# Side-chain replacements in a minibinder against a putative phosphotransferase domain

The target is a putative phosphotransferase enzyme family domain protein from Dikarya.

Target sequence: MAGEVRQPIDVASLERYIDANVPEIKTPIDVKQFGYGQSNPTYLLTSVPTSAKFVLRKKPPGQLLSKTAHKVDREYRIIAALSANTDVAVPKAYCLCEDDAVIGTAFYIMEFLDGRIFEDPSLPDVSVEDRTKMWHDAVRTLAKFHRVSPASINMSNYGKAAGFFNRQLATFATISEAQAQAKDVDTGEPVGKIPHYDDMVAFFKDPASQPRDRSSFVHGDYKIDNVVFHKTEPRVIGILE

Starting binder sequence: SFEDIVKKMKELVKKMLKEAGKKYKKYLFQLMQLIVNILVQFAPSEDDDDDDVEQIAKLVDLFLQ

A model of the two together, with the target as the first chain:
């Protein structure tokens, strides 16, 4: 949900850049900021003359050169390549600006996906039938994303070759530890592990159950809140990040 | 095979859901998301075959019941 700007940007400078470089966007623009999170600062741009909406994502101010997770140029190039070369539902990419003089840090502008985003994976307030269709479509979308060979779209240097499975095992351990220590609201005592959790971990530790490593685009934290659903229909219109 | 992996995973999930109480509901959905992330990486990249993806989707159905 976009609202009050907490990390101001130089809108006049941005408008001059847009006028020169991004003909799809008609200035002047209104700027709001999307909600609190760990991702790069993200803004909603609304063209005053056209009412069209776009998303600007930038590097955080004062941050050291980040690893892969904070590189806006990497994010943009992946989105642009997927949008141009595949049928994976990602936002259309409009521009990448690496000139810090424009708004203080590097940024890119992409399509605004006007739909529903859910933070709760149980998809509250939708029918059982719609919830099933929505999750099925989310699985299909993620699978399409992972099936893209970075080499097949000239992005060989942007794939991750190894370590995904071990990172997922570490994520299992983190979730289990947090879950086991959560307090029962009625008794105040730790809830304990999910029944058969250790069997699940043992299953994935078996080498016969482990995936082969391969170069792929990895959505390192595919959560339902990175999926945008159509406003009314139980289908995905795009994935973020 | 991928079918064997998904079949065994479905068996484990059914056991977990049968024995899990309501207090685990939030964490079961978190686990579901992680399982999906893992299994889509196993899906054969060459096929573009809906069968593998649909098997993962049917596993999700177990959590949504």
């Amino acid at each position: 949900m976009a609202g009050e700007v907490r990390q101001p940007i130089d809108v006049a400078s941005l408008e001059r850049y847009i006028d020169a470089n991004v003909p799809e966007i008609k200035t002047p623009i209104d700027v709001k900021q999307f909600g609190y999170g760990q991702s790069n600062p993200t803004y909603l741009l609304t063209s005053v003359p056209t009412s069209a909406k776009f998303v600007l994502r930038k590097k955080p101010p004062g941050q050291l050169l980040s690893k892969t997770a904070h590189k806006v140029d990497r994010e943009y190039r992946i989105i642009a390549a997927l949008s141009a070369n595949t049928d994976v539902a990602v936002p259309k990419a409009y521009c990448l600006c690496e000139d810090d003089a424009v708004i203080g840090t590097a940024f890119y502008i992409m399509e605004f996906l006007d739909g529903r985003i859910f933070e709760d994976p149980s998809l509250p307030d939708v029918s059982v039938e719609d919830r099933t269709k929505m999750w099925h479509d989310a699985v299909r979308t993620l699978a399409k994303f992972h099936r893209v060979s970075p080499a097949s779209i000239n992005m060989s240097n942007y794939g991750k070759a190894a370590g995904f499975f071990n990172r997922q095992l570490a994520t299992f351990a983190t979730i289990s530890e947090a879950q086991a220590q959560a307090k029962d609201v009625d008794t105040g005592e730790p809830v304990g592990k999910i029944p058969h959790y250790d069997d699940m971990v043992a299953f994935f530790k078996d080498p016969a159950s482990q995936p082969r490593d391969r170069s792929s685009f990895v959505h390192g934290d595919y959560k339902i809140d990175n999926v945008v659903f159509h406003k009314t229909e139980p289908r995905v219109i795009g994935i973020l990040e | 095979s991928f079918e064997d992996i998904v079949k065994k995973m479905k068996e484990l999930v059914k056991k977990m859901l049968k024995e899990a109480g309501k207090k685990y509901k939030k964490y079961l959905f978190q686990l579901m998301q992680l399982i999906v992330n893992i299994l889509v990486q196993f899906a054969p990249s060459e096929d573009d075959d809906d069968d593998d993806v649909e098997q993962i989707a049917k596993l999700v159905d177990l959590f949504l019941q």

All structures here are computed, and every effect on binding is a prediction drawn from them rather than a measurement.

Step 1. The I5F variant is predicted to be affinity-neutral, and the starting design remains the running best. In the binder's first helix, Ile5 rests against target Phe203 and Ser209. Phe5 keeps both and reaches Phe204, but the extra aromatic contact brings no evident advantage.

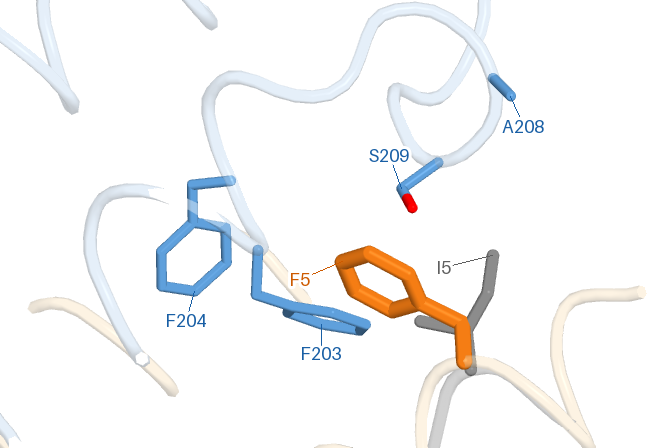
I5F beside target Phe203, Phe204 and Ser209, with the old side chain gray, the new one orange and target residues blue. Here and below, any dashes link polar atoms that lie close in one sampled model; a bond that most other predictions lack is treated as absent in the text.

Step 2. Predicted binding after L31R+Q33K deteriorates, and the pair is dropped. In the binder's second helix, Arg31 trades the leucine's contact with target Phe172 for Ile175 and Tyr197. Gln33 lies against target Pro121 and Trp135 and hydrogen-bonds to the Ile224 backbone, whereas Lys33 meets only Lys223. Positive charge may suit these surroundings poorly, although the two effects cannot be separated.

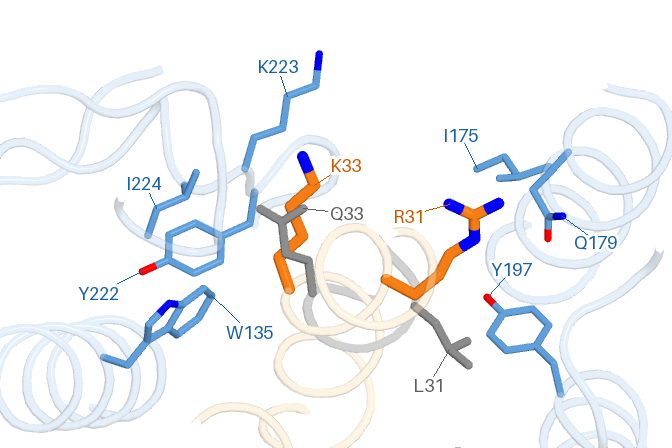
L31R+Q33K with target Trp135, Ile175, Tyr197, Lys223 and Ile224.

Step 3. What Y24Q produces is tighter predicted binding, and this variant becomes the running best. Tyr24, in the loop after the binder's first helix, spreads across target Gln179, Val191, Lys193, Ile194 and Pro195. Gln24 keeps just the Ile194 contact and a hydrogen bond to the Val191 backbone. A flexible amide may fit this target loop more easily than a ring, but the contacts alone do not explain the gain.

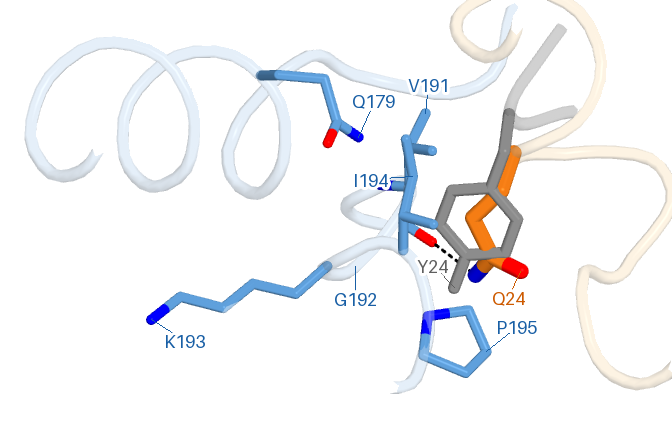
Y24Q with target Gln179 and the loop from Val191 to Pro195.

Step 4. Benchmarked against the running best, V53L+I56V ranks lower for predicted binding and is set aside. In the binder's third helix, position 53 moves from target Arg140 to Ala143 and Arg147, while the shortened Val56 still touches target Val139. Binder Val36 loses its own contact with Val139, so these modest changes in size may disturb the fit between helices.

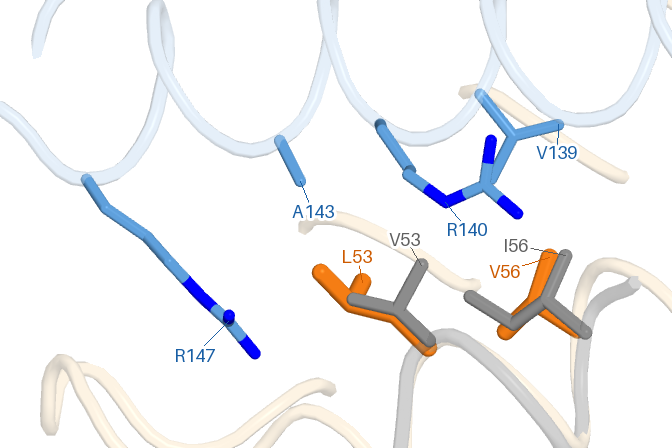
V53L+I56V with target Val139, Arg140, Ala143 and Arg147.

Step 5. If Q41N+A43R is made, the binder is expected to bind worse, so neither replacement is kept. Gln41, ending the binder's second helix, hydrogen-bonds to target Gln168 and touches Pro211; the shorter Asn41 instead bonds to His146 and meets Phe164. Binder Ala43 only grazes target Arg147, and Arg43 finds no lasting partner. Lost reach or charge repulsion could be responsible.

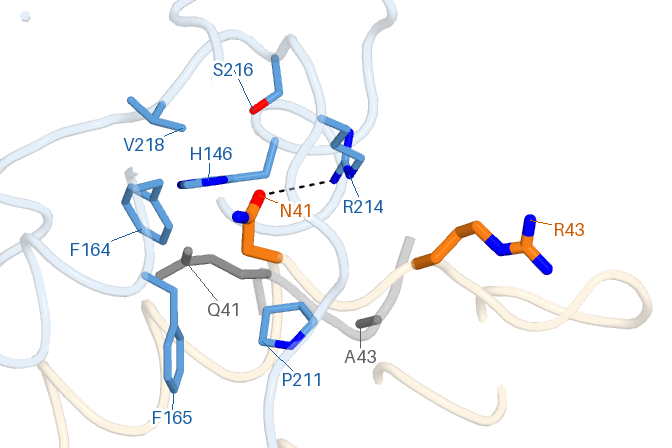
Q41N+A43R with target His146, Phe164, Pro211 and Arg214.

Step 6. M32Y+D61H is predicted to be strongly affinity-reducing and is discarded. Tyr32, in the binder's second helix, contacts target Trp135 as methionine does. In the third helix, Asp61 hydrogen-bonds to target His136, whereas His61 merely touches Thr132. Binder Leu64 also loses its backbone hydrogen bond with target Arg131. Either the lost polar contacts or the rigid ring at position 32 could account for the decline.

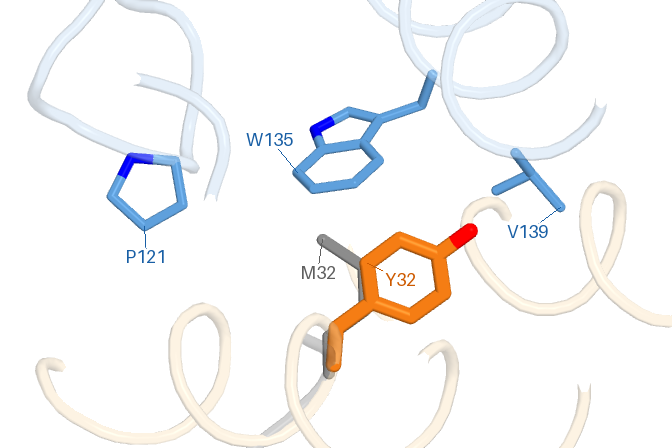
M32Y with target Pro121, Trp135 and Val139.

Step 7. Modeled binding after A20S+I38L deteriorates sharply, and the running best stands. Beforehand, the binder's loop residue Ala20 brushes target Pro195, and Ile38 in its second helix nestles among target Phe165, Phe172 and Phe204. The variant cannot be placed reliably on the target, so there are no new contacts to explain the result.

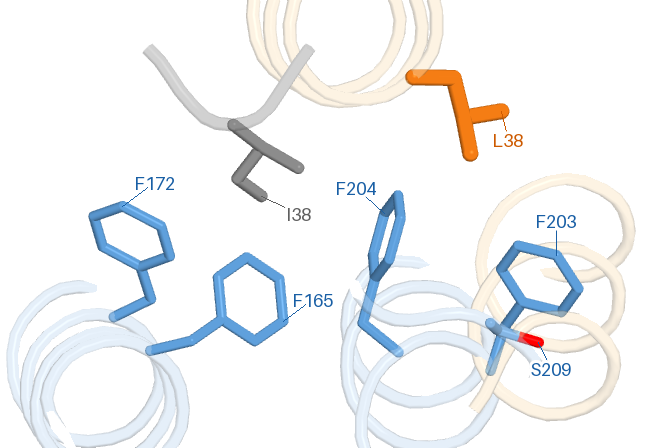
I38L, with the variant laid onto the earlier design's pose, near target Phe165, Phe172 and Phe204.

Step 8. Q33L produces weaker predicted binding and is not retained. Binder Gln33 touches target Pro121, Trp135 and Lys223 while hydrogen-bonding to the Ile224 backbone; Leu33 keeps only Trp135. Lysine in step 2 forfeits the same bond, which suggests that this site needs the glutamine amide.

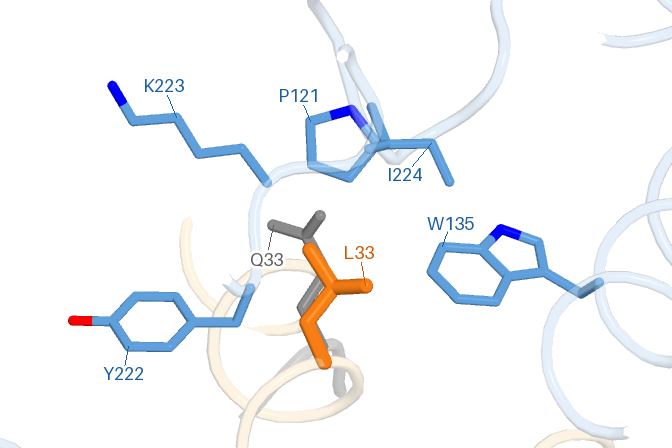
Q33L with target Pro121, Trp135, Lys223 and Ile224.

Step 9. Benchmarked against the running best, L34Y ranks about equally for predicted binding, and leucine stays. This position in the binder's second helix keeps target Phe172 and exchanges Tyr197 for Ile175. The patch apparently accepts an aliphatic or an aromatic side chain.

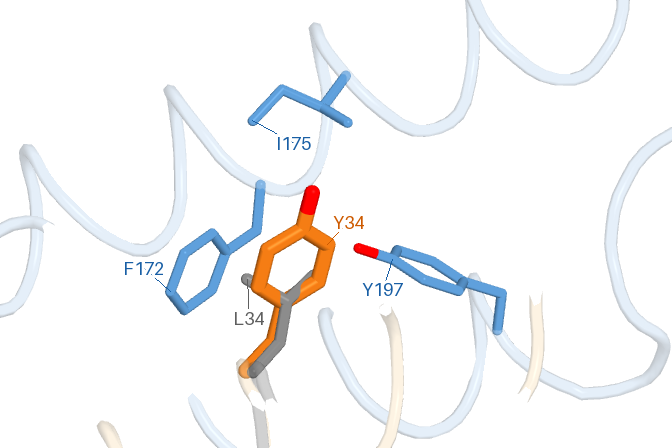
L34Y with target Phe172, Ile175 and Tyr197.

Step 10. If Y27Q+V40T is made, the binder is expected to bind better, and both replacements join Y24Q in the running best. Early in the binder's second helix, Tyr27 leans on target Gln179 and Val191; Gln27 keeps Gln179, touches Ile194 and hydrogen-bonds to the backbone of Gly192 and Ile194. Near the helix's other end, Thr40 preserves valine's packing against target Leu142 and Ala143 and adds hydrogen bonding to His146. Binder Lys23 also gains salt bridges to target Asp184 and Asp186. Better polar pairing plausibly helps, though neither replacement can be credited alone.

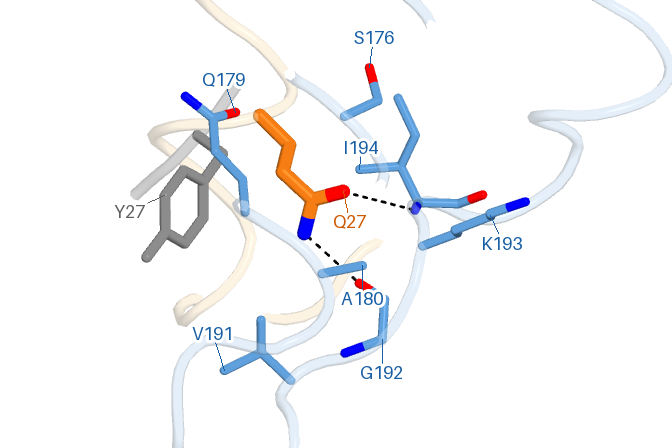
Y27Q with target Gln179, Val191, Gly192 and Ile194.

Step 11. The P44A variant is affinity-neutral in the model and is not adopted. In the loop after the binder's second helix, Pro44 touches target Arg147, while Ala44 touches His146. Binder Asp48 gains a salt bridge to Arg147, but binder residues 40, 41 and 49 lose backbone hydrogen bonds to the target. The gains and losses may cancel.

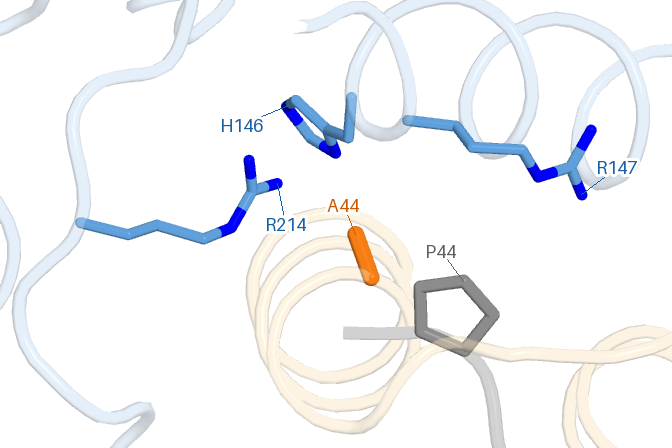
P44A, with the old binder laid onto the new pose, near target His146, Arg147 and Arg214.

Step 12. Predicted binding after Q41Y+F42Y remains comparable, leaving the running best unchanged. Binder Tyr41 gives up glutamine's hydrogen bonds to target Lys160 and Gln168, but adds packing against Phe164 and Arg214 and new hydrogen bonding with His146 and Arg214. In the adjoining binder loop, Tyr42 keeps target Pro211 and loses Gln210. Broader packing seems to offset the lost amide bonds.

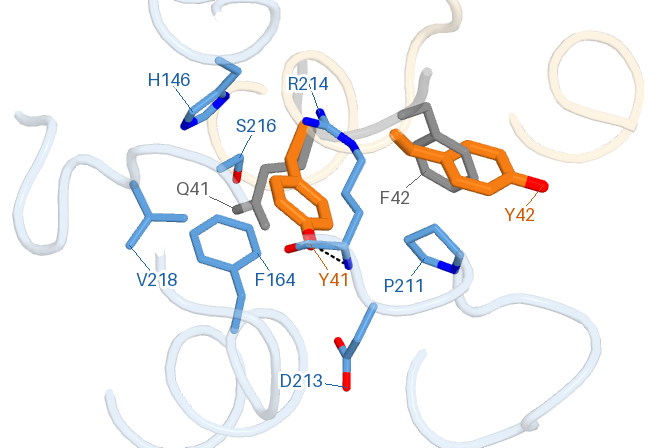
Q41Y+F42Y with target His146, Phe164, Pro211, Arg214 and Val218.

Step 13. What V36I produces is essentially unaltered predicted binding, so valine stays. Midway along the binder's second helix, Val36 contacts target Val139, and Ile36 extends to Trp135 as well. There appears to be room for the added carbon but little reward for it.

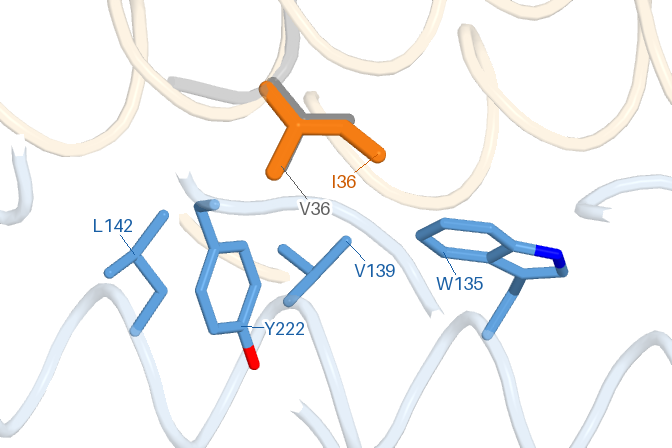
V36I with target Trp135 and Val139.

Step 14. Benchmarked against the running best, I38L+Q41Y ranks about level for predicted binding and is not carried forward. Binder Leu38 retains target Phe165 and Phe204, exchanging Pro211 for Phe164 and Gln168. Binder Tyr41 again loses the amide's hydrogen bonds and spreads across target His146, Phe164 and Arg214, now reaching Phe165 too. The site seems to tolerate this repacking.

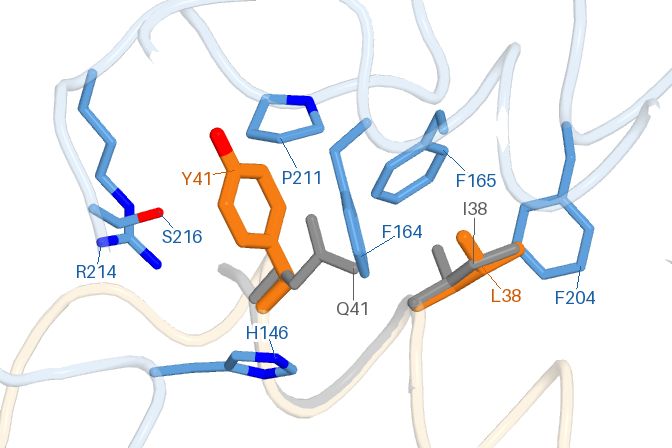
I38L+Q41Y with target His146, Phe164, Phe165, Phe204 and Arg214.

Step 15. If I38L is made alone, the binder is expected to bind about equally well, and isoleucine stays. Binder Leu38 again holds target Phe165 and Phe204, with Gln168 taking the place of Pro211. This tolerance points to A20S, or the combination, as the problem in step 7, although the binder has since changed at positions 27 and 40.

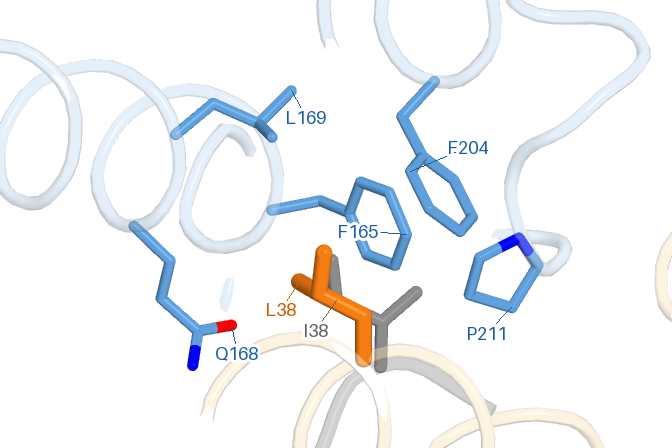
I38L with target Phe165, Gln168, Phe204 and Pro211.

Step 16. Q30T is computed to be affinity-neutral and is not kept. Gln30, in the binder's second helix, scarcely reaches target Phe172 and Gln179. Thr30 lies against Phe172 and Ile175 and hydrogen-bonds to Gln179. The contacts do not reveal why this closer engagement brings no gain.

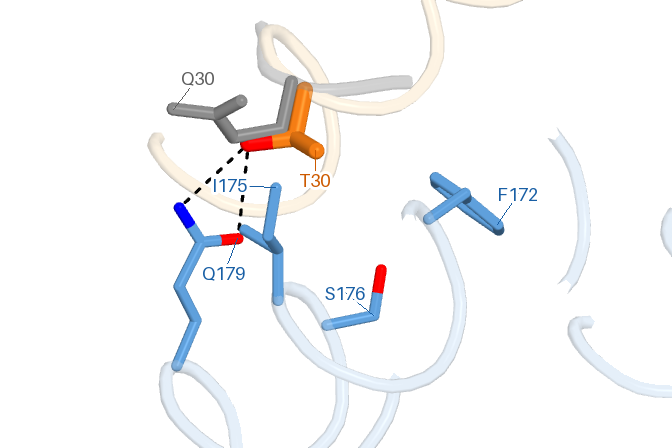
Q30T with target Phe172, Ile175 and Gln179.

The best design overall carries Y24Q+Y27Q+V40T. It is predicted to bind far better than the starting design, and its interface is modeled with confidence.

Final binder sequence: SFEDIVKKMKELVKKMLKEAGKKQKKQLFQLMQLIVNILTQFAPSEDDDDDDVEQIAKLVDLFLQ

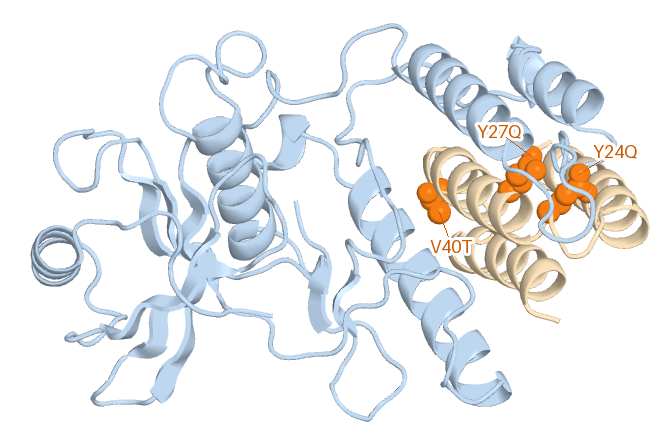
The final complex, with the target pale blue, the binder pale orange and side chains that differ from the start as orange spheres.

The predictions favor a nonpolar core supported by well-placed polar groups. Binder Ile5, Met9, Leu12, Met16 and Ile35 cover the target surface around Met200, Phe203 and Phe204. Binder Leu31 and Leu34 meet target Phe172, and Ile38 meets Phe165, while binder Met32, Val36, Ile56 and Val60 cover target Trp135 and Val139. Alternative hydrophobic side chains are tolerated at binder positions 5, 34, 36 and 38, without predicted benefit.

The modeled gains come with polar replacements: glutamine at binder position 24, facing the backbone of the target's Val191–Ile194 loop, and Gln27 beside it, introduced together with Thr40 at target His146. The predictions also favor keeping binder Gln33 for its bond to the target's Ile224 backbone, and a long side chain, glutamine or tyrosine, at position 41.

They argue against Q33L and against the pairs L31R+Q33K, V53L+I56V, Q41N+A43R and especially M32Y+D61H and A20S+I38L, whose individual contributions remain uncertain. On this target, additional contacts do not by themselves mean better predicted binding.